# Side-chain changes in a minibinder against a DinB-like protein

The target was a DinB-like domain-containing protein from Bacillales.

Target sequence: MNKKEIILEQLQLCHNKSYWFVSFQKAITGLTEEQAKWKIHDAENSIWEIISHLVFWNERYLNRFKGIANPEMEGNNDTTFSSLNGLVWEDVMEKFSLVMTDWHHTVKESEDGKLDQQVSEESPGTWLETLTSITLHNAYHIGQIVTIRKIQGSWSKEQGVS

Starting binder sequence: NEREEEIKKAIKQILTLVAQNENNDEEWARELVERKAKRYGISEEIAEEILEKAYEAGEDLDEDELEELAEELLDKIR

In silico complex, binder last:
Amino acid sequence: MNKKEIILEQLQLCHNKSYWFVSFQKAITGLTEEQAKWKIHDAENSIWEIISHLVFWNERYLNRFKGIANPEMEGNNDTTFSSLNGLVWEDVMEKFSLVMTDWHHTVKESEDGKLDQQVSEESPGTWLETLTSITLHNAYHIGQIVTIRKIQGSWSKEQGVS
Amino acid sequence: NEREEEIKKAIKQILTLVAQNENNDEEWARELVERKAKRYGISEEIAEEILEKAYEAGEDLDEDELEELAEELLDKIR
């Protein structure tokens, strides 16, 4: 399995291929808007906010990978959790899957050696290193989504891998 | 017209999200199609056909094939 095949597998595991952990699609299946907005505590992020954060970072790095300019970032990492405020819940759910579908296609069609290139002149990391971090970051937050559903009572054992 | 273009865009999103992923969660895909059908007033019968065609199309749809299939499905709604 080469570097590209490993990254493509990791992208699928985050999006639509449940294996050792549930994918995003499984994590949000059956989730209502009310459940997505629910907070364990006023200071904690909701599932909606976690998805917004994931969309923000995955889309920005996808744009960089494609050579597309990103808008100037207003705010900081904390403000990314509200980056999709103003959308309807249906569009929030689908936006992550659209970005992940585009990630998979874009990496699949990329030139050999792309993953060994630096993300930018200002970054010491390669695309291989960066995508490894992005996919682990996705998996980390998917785990939070499932945990929130377990706490709020919107998760059944049949939805899990265990 | 403007509504028909929105419906075609929705059909293309279903085709993209469902057809390009062999391992899609079946319940997730059904919910996606049901939400789009409800939003745009698409009958349950046509929604099931859209889902079926998405699975039949497979992962290798190019832009032109996607456009053609979406237009064909839109014609069934008319």

All structures and effects on binding were computed rather than measured.

## L17→K

Carrying L17→K, the binder was predicted to be severely impaired relative to the starting design, which remained the template, the best design so far. This leucine in the first helix had rested against target S97 and L98. The variant could not be placed reliably, and a charge probably suited that partly nonpolar patch poorly.

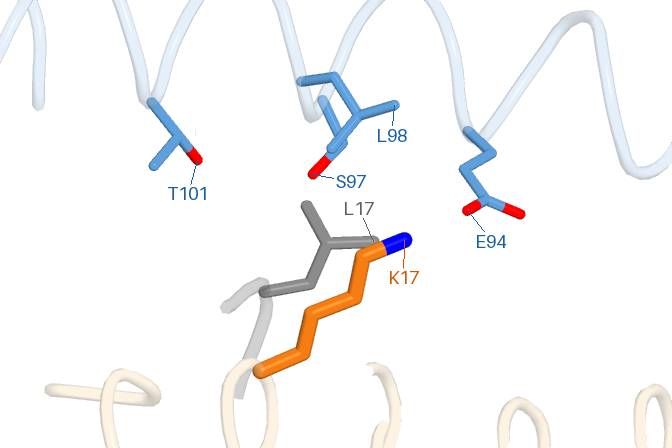
L17→K beside target S97 and L98, with the old side chain gray, the new one orange and target residues blue. The close-ups each come from a single predicted structure, whose polar contacts are dashed; the text counts only contacts that most of the models share.

## N24→H and E27→P

Once N24→H and E27→P were made, the modelled grip loosened. Loop residue N24 had hydrogen-bonded to target N16 and Q25, while E27, early in the second helix, had touched target T29. The new arrangement was uncertain. Proline restricts the backbone and histidine alters hydrogen-bond geometry, so either could have been responsible.

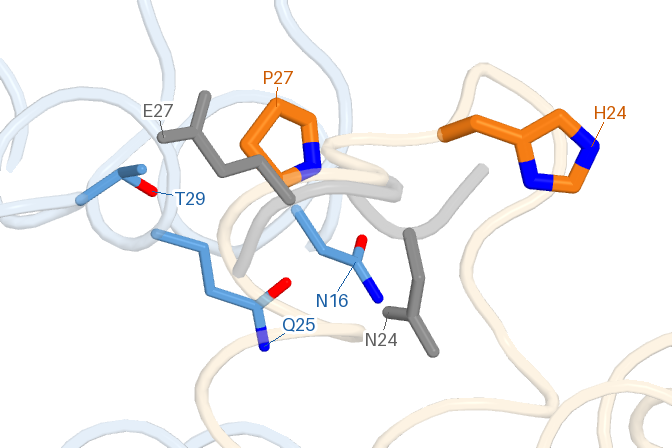
N24→H and E27→P with target N16, Q25 and T29.

## N24→S and W28→F

N24→S with W28→F appeared inconsequential for predicted binding, and the template was kept. Serine gave up the hydrogen bonds to target N16 and Q25. In the second helix, phenylalanine retained tryptophan's contacts with target Q25, I28 and S97 and added M93. Binder E27 gained a salt bridge to target K26 while binder R35 lost one to target E94, so gains and losses may have cancelled.

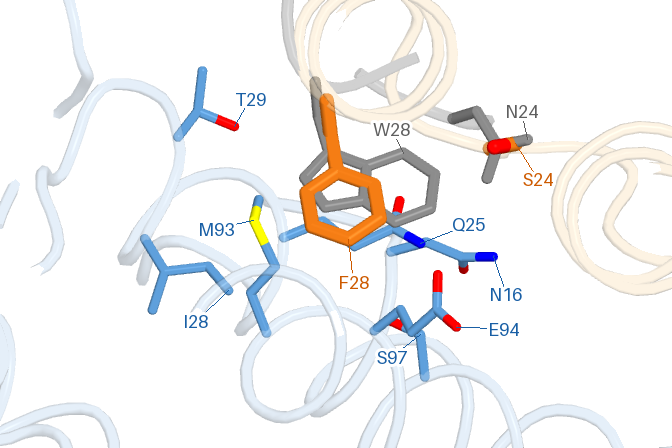
N24→S and W28→F with target N16, Q25, I28, M93 and S97.

## N21→W and R35→I

For N21→W with R35→I, the prediction was that binding deteriorated. Loop residue N21 had hydrogen-bonded to target N16. R35, in the second helix, had lain against target E90 and M93 and paired with E94. Two hydrophobic replacements plausibly forfeited those polar interactions, although no dependable structure emerged.

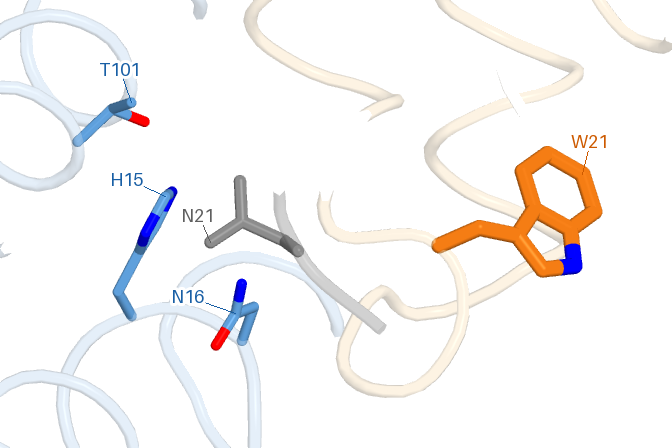
N21→W near target H15, N16 and T101, with the variant superimposed on the earlier design's pose.

## L17→E and E31→Q

The computed consequence of L17→E with E31→Q was greatly weakened binding. E31, in the second helix, had touched target T29 and hydrogen-bonded to the G30 backbone. The variant's position was unresolved and neither change was isolated, but the earlier lysine result suggested that binder position 17 disfavored charge of either sign.

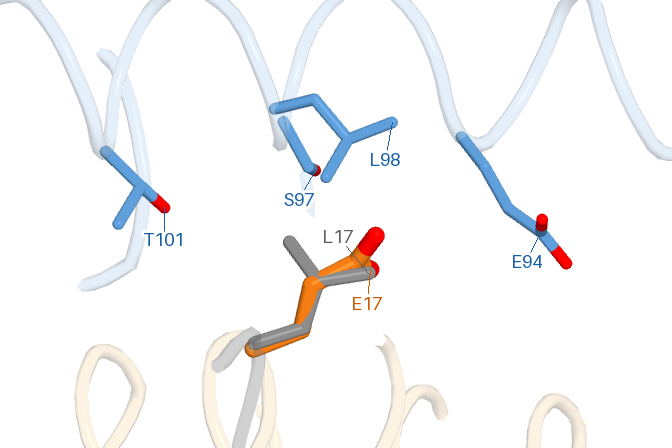
L17→E near target S97 and L98, with the variant superimposed on the earlier design's pose.

## K36→R

Relative to the template, K36→R weakened the predicted association. This second-helix lysine had formed a salt bridge with target E94. Arginine kept the charge, so its bulkier, flatter tip may have fitted less well, but the model was too uncertain to tell.

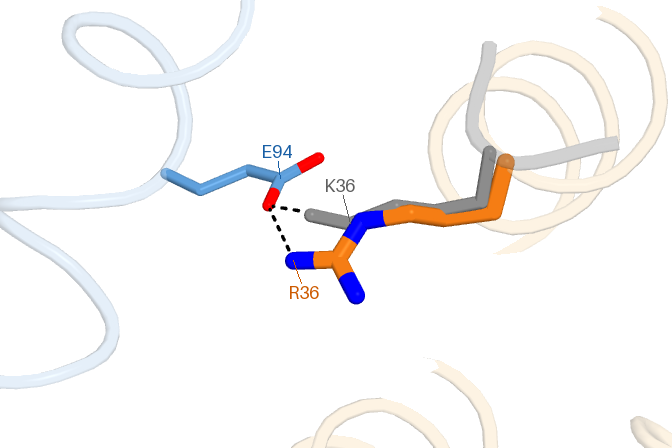
K36→R beside target E94.

## N24→I and E27→D

Carrying N24→I and E27→D, the binder was improved in predicted binding and became the template. Isoleucine only grazed target N16 and Q25, while the shorter acid exchanged contact with target T29 for a salt bridge to K26. Binder N21 lost its hydrogen bond to target N16, but binder Q20 gained a backbone hydrogen bond to target H105, and binder E22 engaged target Q12 and K108. The pair may have settled the loop into a better position.

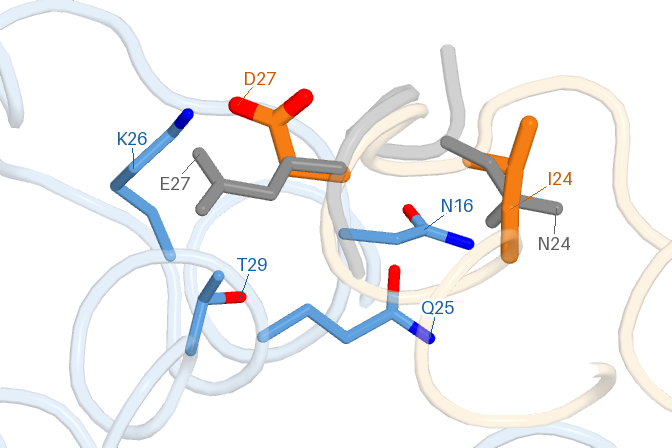
N24→I and E27→D with target N16, Q25, K26 and T29.

## R39→Y

Once R39→Y was made, the binder was expected to grip far more loosely. This second-helix arginine had paired with target D91. The variant had no trustworthy placement, but a neutral ring could not supply that salt bridge, which likely explained the loss.

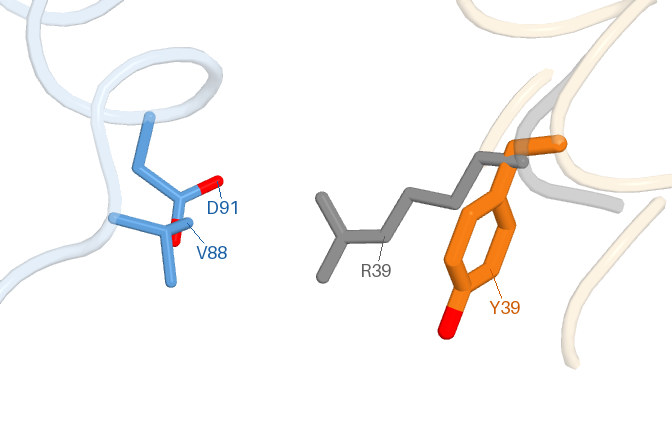
R39→Y near target V88 and D91.

## I24→S and E31→Q

I24→S with E31→Q appeared detrimental to predicted binding. Serine, like isoleucine, hardly met the target, and glutamine only brushed target T29 and G30, without glutamate's hydrogen bond. The recently gained interactions of binder Q20 and E22 disappeared, suggesting that isoleucine had helped indirectly by shaping the loop.

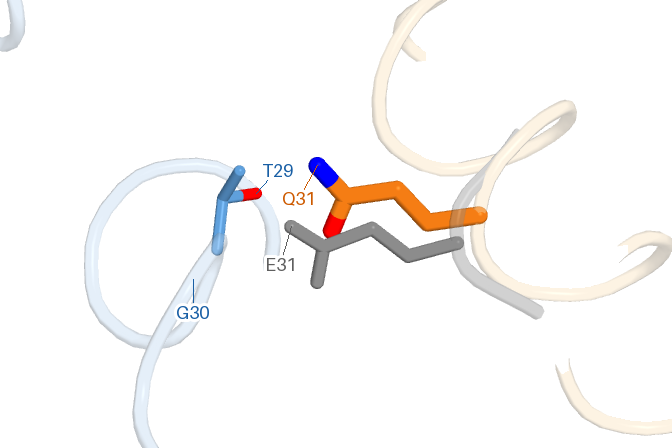
E31→Q beside target T29 and G30.

## Q13→I

For Q13→I, the prediction was that binding improved, and the variant became the template. In the first helix, glutamine had scarcely reached target E94, whereas isoleucine nestled against it. Glutamate has a nonpolar stem beneath its charged tip, and the branched hydrocarbon probably covered that surface.

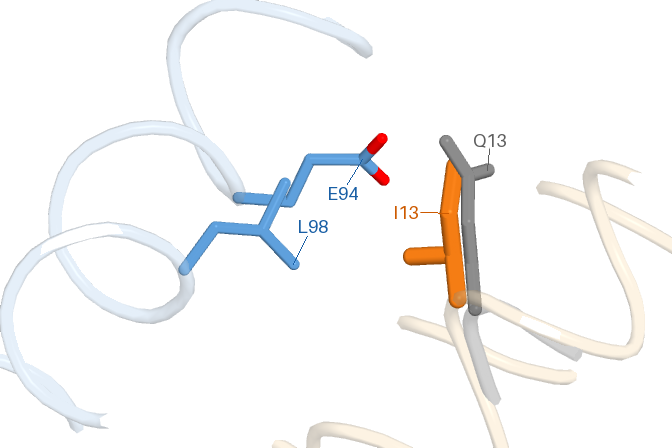
Q13→I with target E94 and L98.

## N23→D and W28→F

The modelled consequence of N23→D with W28→F was weakened binding. In the loop, aspartate kept the backbone hydrogen bond to target N16 but lost asparagine's packing against N16 and K17. Phenylalanine held target Q25 and I28 but no longer reached S97. These losses apparently outweighed gains elsewhere, including a salt bridge from binder K36 to target E90.

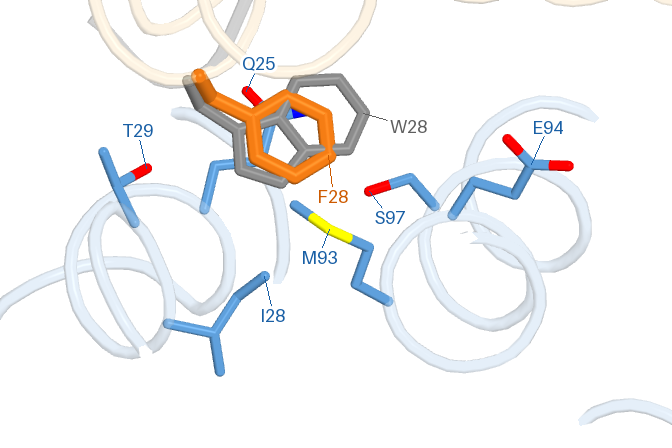
W28→F with target Q25, I28 and S97.

## W28→F and R39→Y

Relative to the template, W28→F with R39→Y weakened the computed association. The smaller ring again missed target S97. Tyrosine found no lasting partner where arginine had bridged to target E90 and D91, and binder E31 slipped from target T29. The result fitted a need for positive charge at binder position 39, though both changes may have contributed.

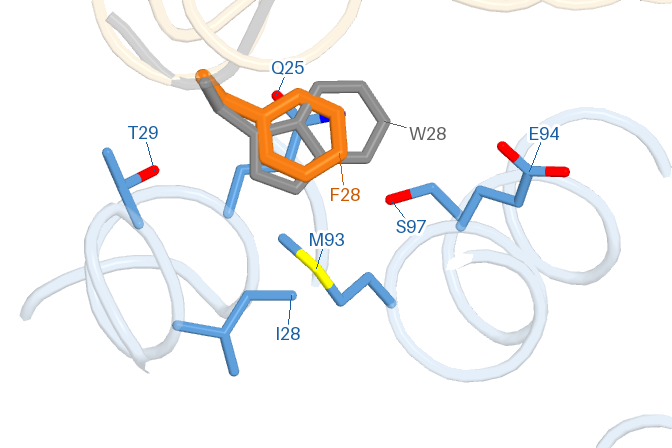
W28→F near target Q25, I28, M93 and S97.

## N21→E and K36→R

Carrying N21→E and K36→R, the binder was greatly impaired in predicted binding. Glutamate retained asparagine's hydrogen bond to target T101 and added contacts with H15 and N16. Arginine kept the bridge to target E94 and also reached E90 and D91. Binder E22 and E31 lost contacts with target Q12 and T29, respectively, but the contacts did not explain so large a decline.

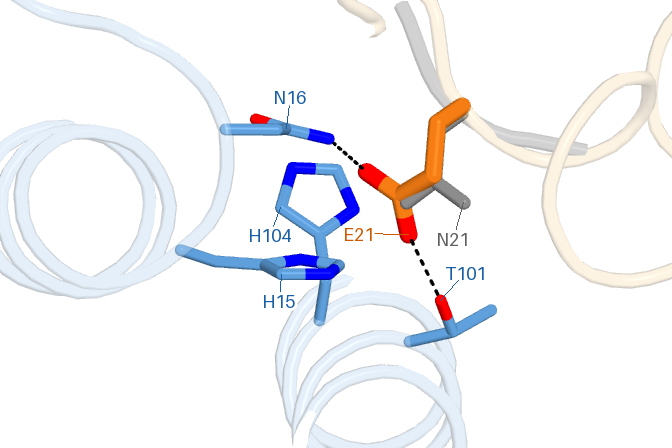
N21→E with target H15, N16 and T101.

## N23→Y and E31→Q

Once N23→Y and E31→Q were made, the predicted grip tightened, and this variant became the template. Tyrosine preserved the backbone hydrogen bond to target N16 and spread across Q12 as well as N16 and K17. Glutamine kept the hydrogen bond to the target G30 backbone but released T29. The broad ring was the likelier source of the gain, although it was not tested alone.

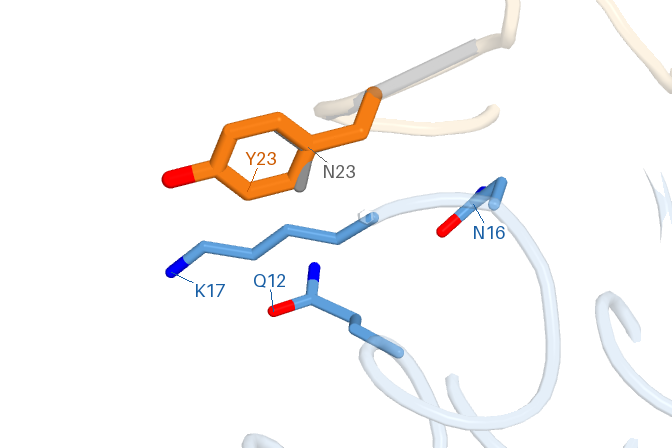
N23→Y with target Q12, N16 and K17.

## I13→A and I24→S

I13→A with I24→S appeared highly detrimental to predicted binding. Alanine lost isoleucine's contact with target E94, presumably being too short. Serine remained at the fringe of target N16 and Q25, and the hydrogen bonds from binder Q20 and E22 vanished again, consistent with an indirect role for isoleucine in the loop.

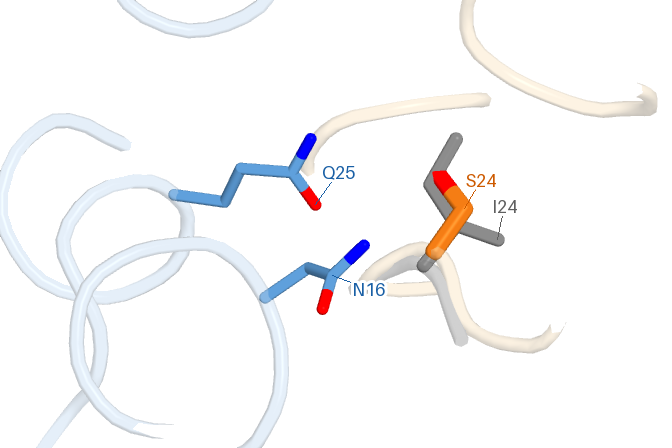
I24→S near target N16 and Q25.

## E22→R and Q31→M

For E22→R with Q31→M, the prediction was that binding deteriorated sharply. In the loop, arginine only skimmed target Q12, to which glutamate had hydrogen-bonded. Methionine lay against target T29, G30 and M93 but lacked glutamine's hydrogen bond to the G30 backbone. The added packing apparently could not replace two polar links.

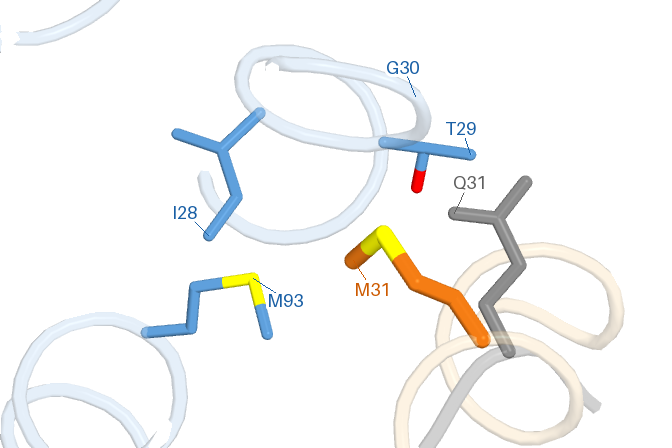
Q31→M with target T29, G30 and M93.

## I13→V and L17→K

The expected consequence of I13→V with L17→K was much weaker binding. No reliable complex was obtained. Valine shortened the side chain facing target E94, while lysine again put charge beside target S97 and L98. Lysine alone had been very damaging, so little could be inferred about valine.

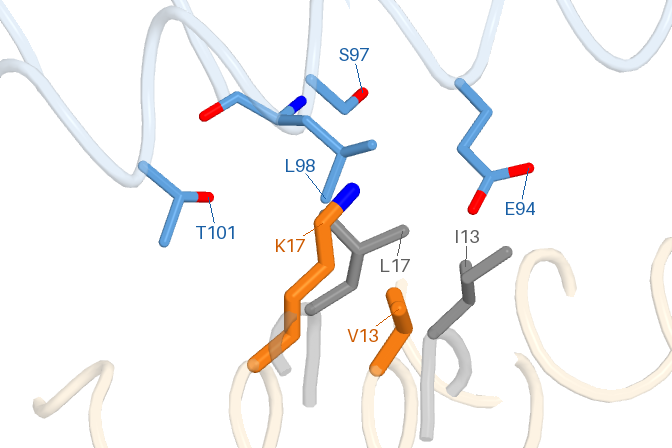
I13→V and L17→K with target E94, S97 and L98.

## Y23→F and I24→E

Relative to the template, Y23→F with I24→E greatly weakened the predicted association. Phenylalanine left target Q12, N16 and K17 for Q25. Glutamate, unlike isoleucine, engaged the target extensively, hydrogen-bonding to K17, S18 and S23. Meanwhile, binder Q20, N21 and E22 lost their respective interactions with target H105, T101 and Q12. The loop seemed to have shifted into a less favorable arrangement despite its new contacts.

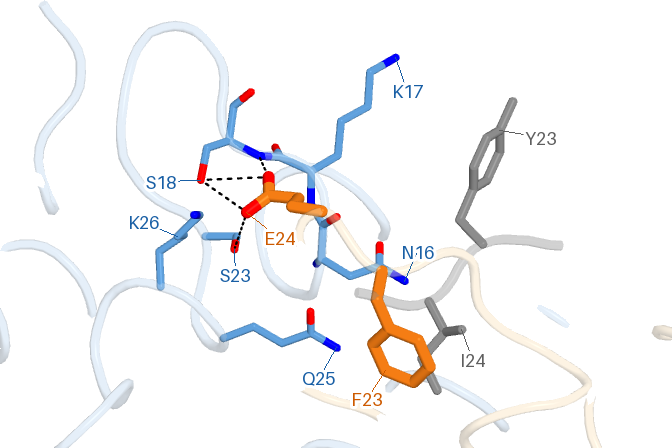
Y23→F and I24→E with target N16, K17, S18, S23 and Q25, with the old binder superimposed on the new pose.

## D25→K

Carrying D25→K, the binder was predicted to be severely impaired. This loop aspartate had formed a backbone hydrogen bond with target Q25 and a salt bridge with K26, lying against both. The variant's placement was doubtful, but the charge reversal probably turned attraction to target K26 into repulsion.

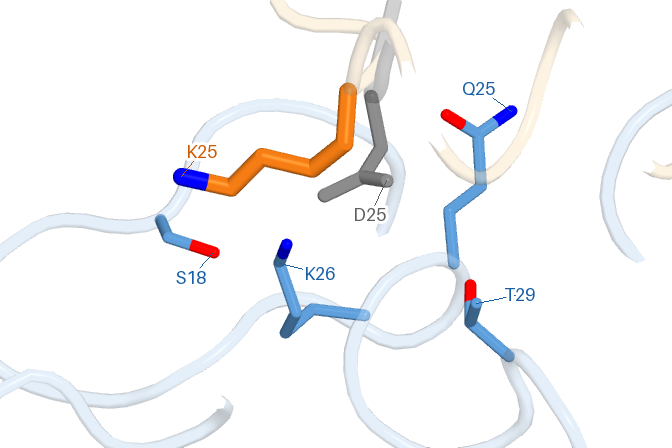
D25→K near target Q25 and K26, with the variant superimposed on the earlier design's pose.

## The final design and the target's preferences

The best design carried Q13→I, N23→Y, N24→I, E27→D and E31→Q. It was predicted to bind far better than the starting binder, with a confidently modelled interface.

Final binder sequence: NEREEEIKKAIKIILTLVAQNEYIDEDWARQLVERKAKRYGISEEIAEEILEKAYEAGEDLDEDELEELAEELLDKIR

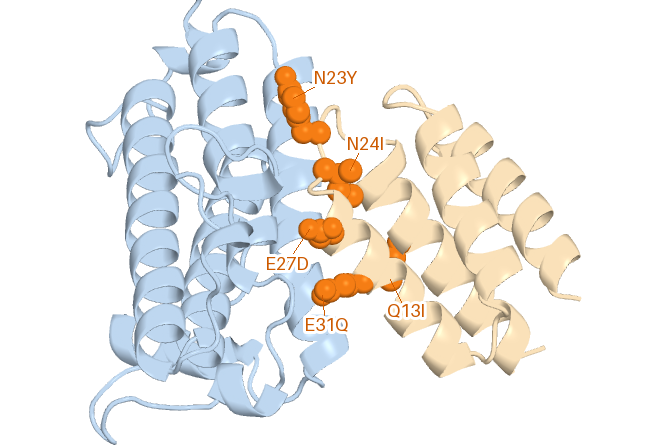
The final complex, with the target pale blue, the binder pale orange and side chains that differ from the start as orange spheres.

Along the binder's helices, the predictions favored hydrophobic side chains at 13 and 17, against target E94, S97 and L98. They leaned toward tryptophan at 28, spanning target Q25, I28 and S97, although phenylalanine was tolerated once. Binder R35 covered target M93, K36 and R39 met the acids at target E94 and E90, and a polar residue at 31 hydrogen-bonded to the target G30 backbone.

In and beside the binder's loop, the predictions favored acids at 25 and 27 facing target K26, tyrosine at 23 across target Q12, N16 and K17, and isoleucine at 24, probably for loop shape. Binder Q20, N21 and E22 hydrogen-bonded to target H105, T101 and Q12. Several of these preferences rested on paired changes.

The clearest things to avoid were charge at binder position 17, lysine at 25, arginine at 36 and tyrosine at 39. Extra contacts did not ensure stronger predicted binding, particularly when the loop's existing hydrogen bonds were lost.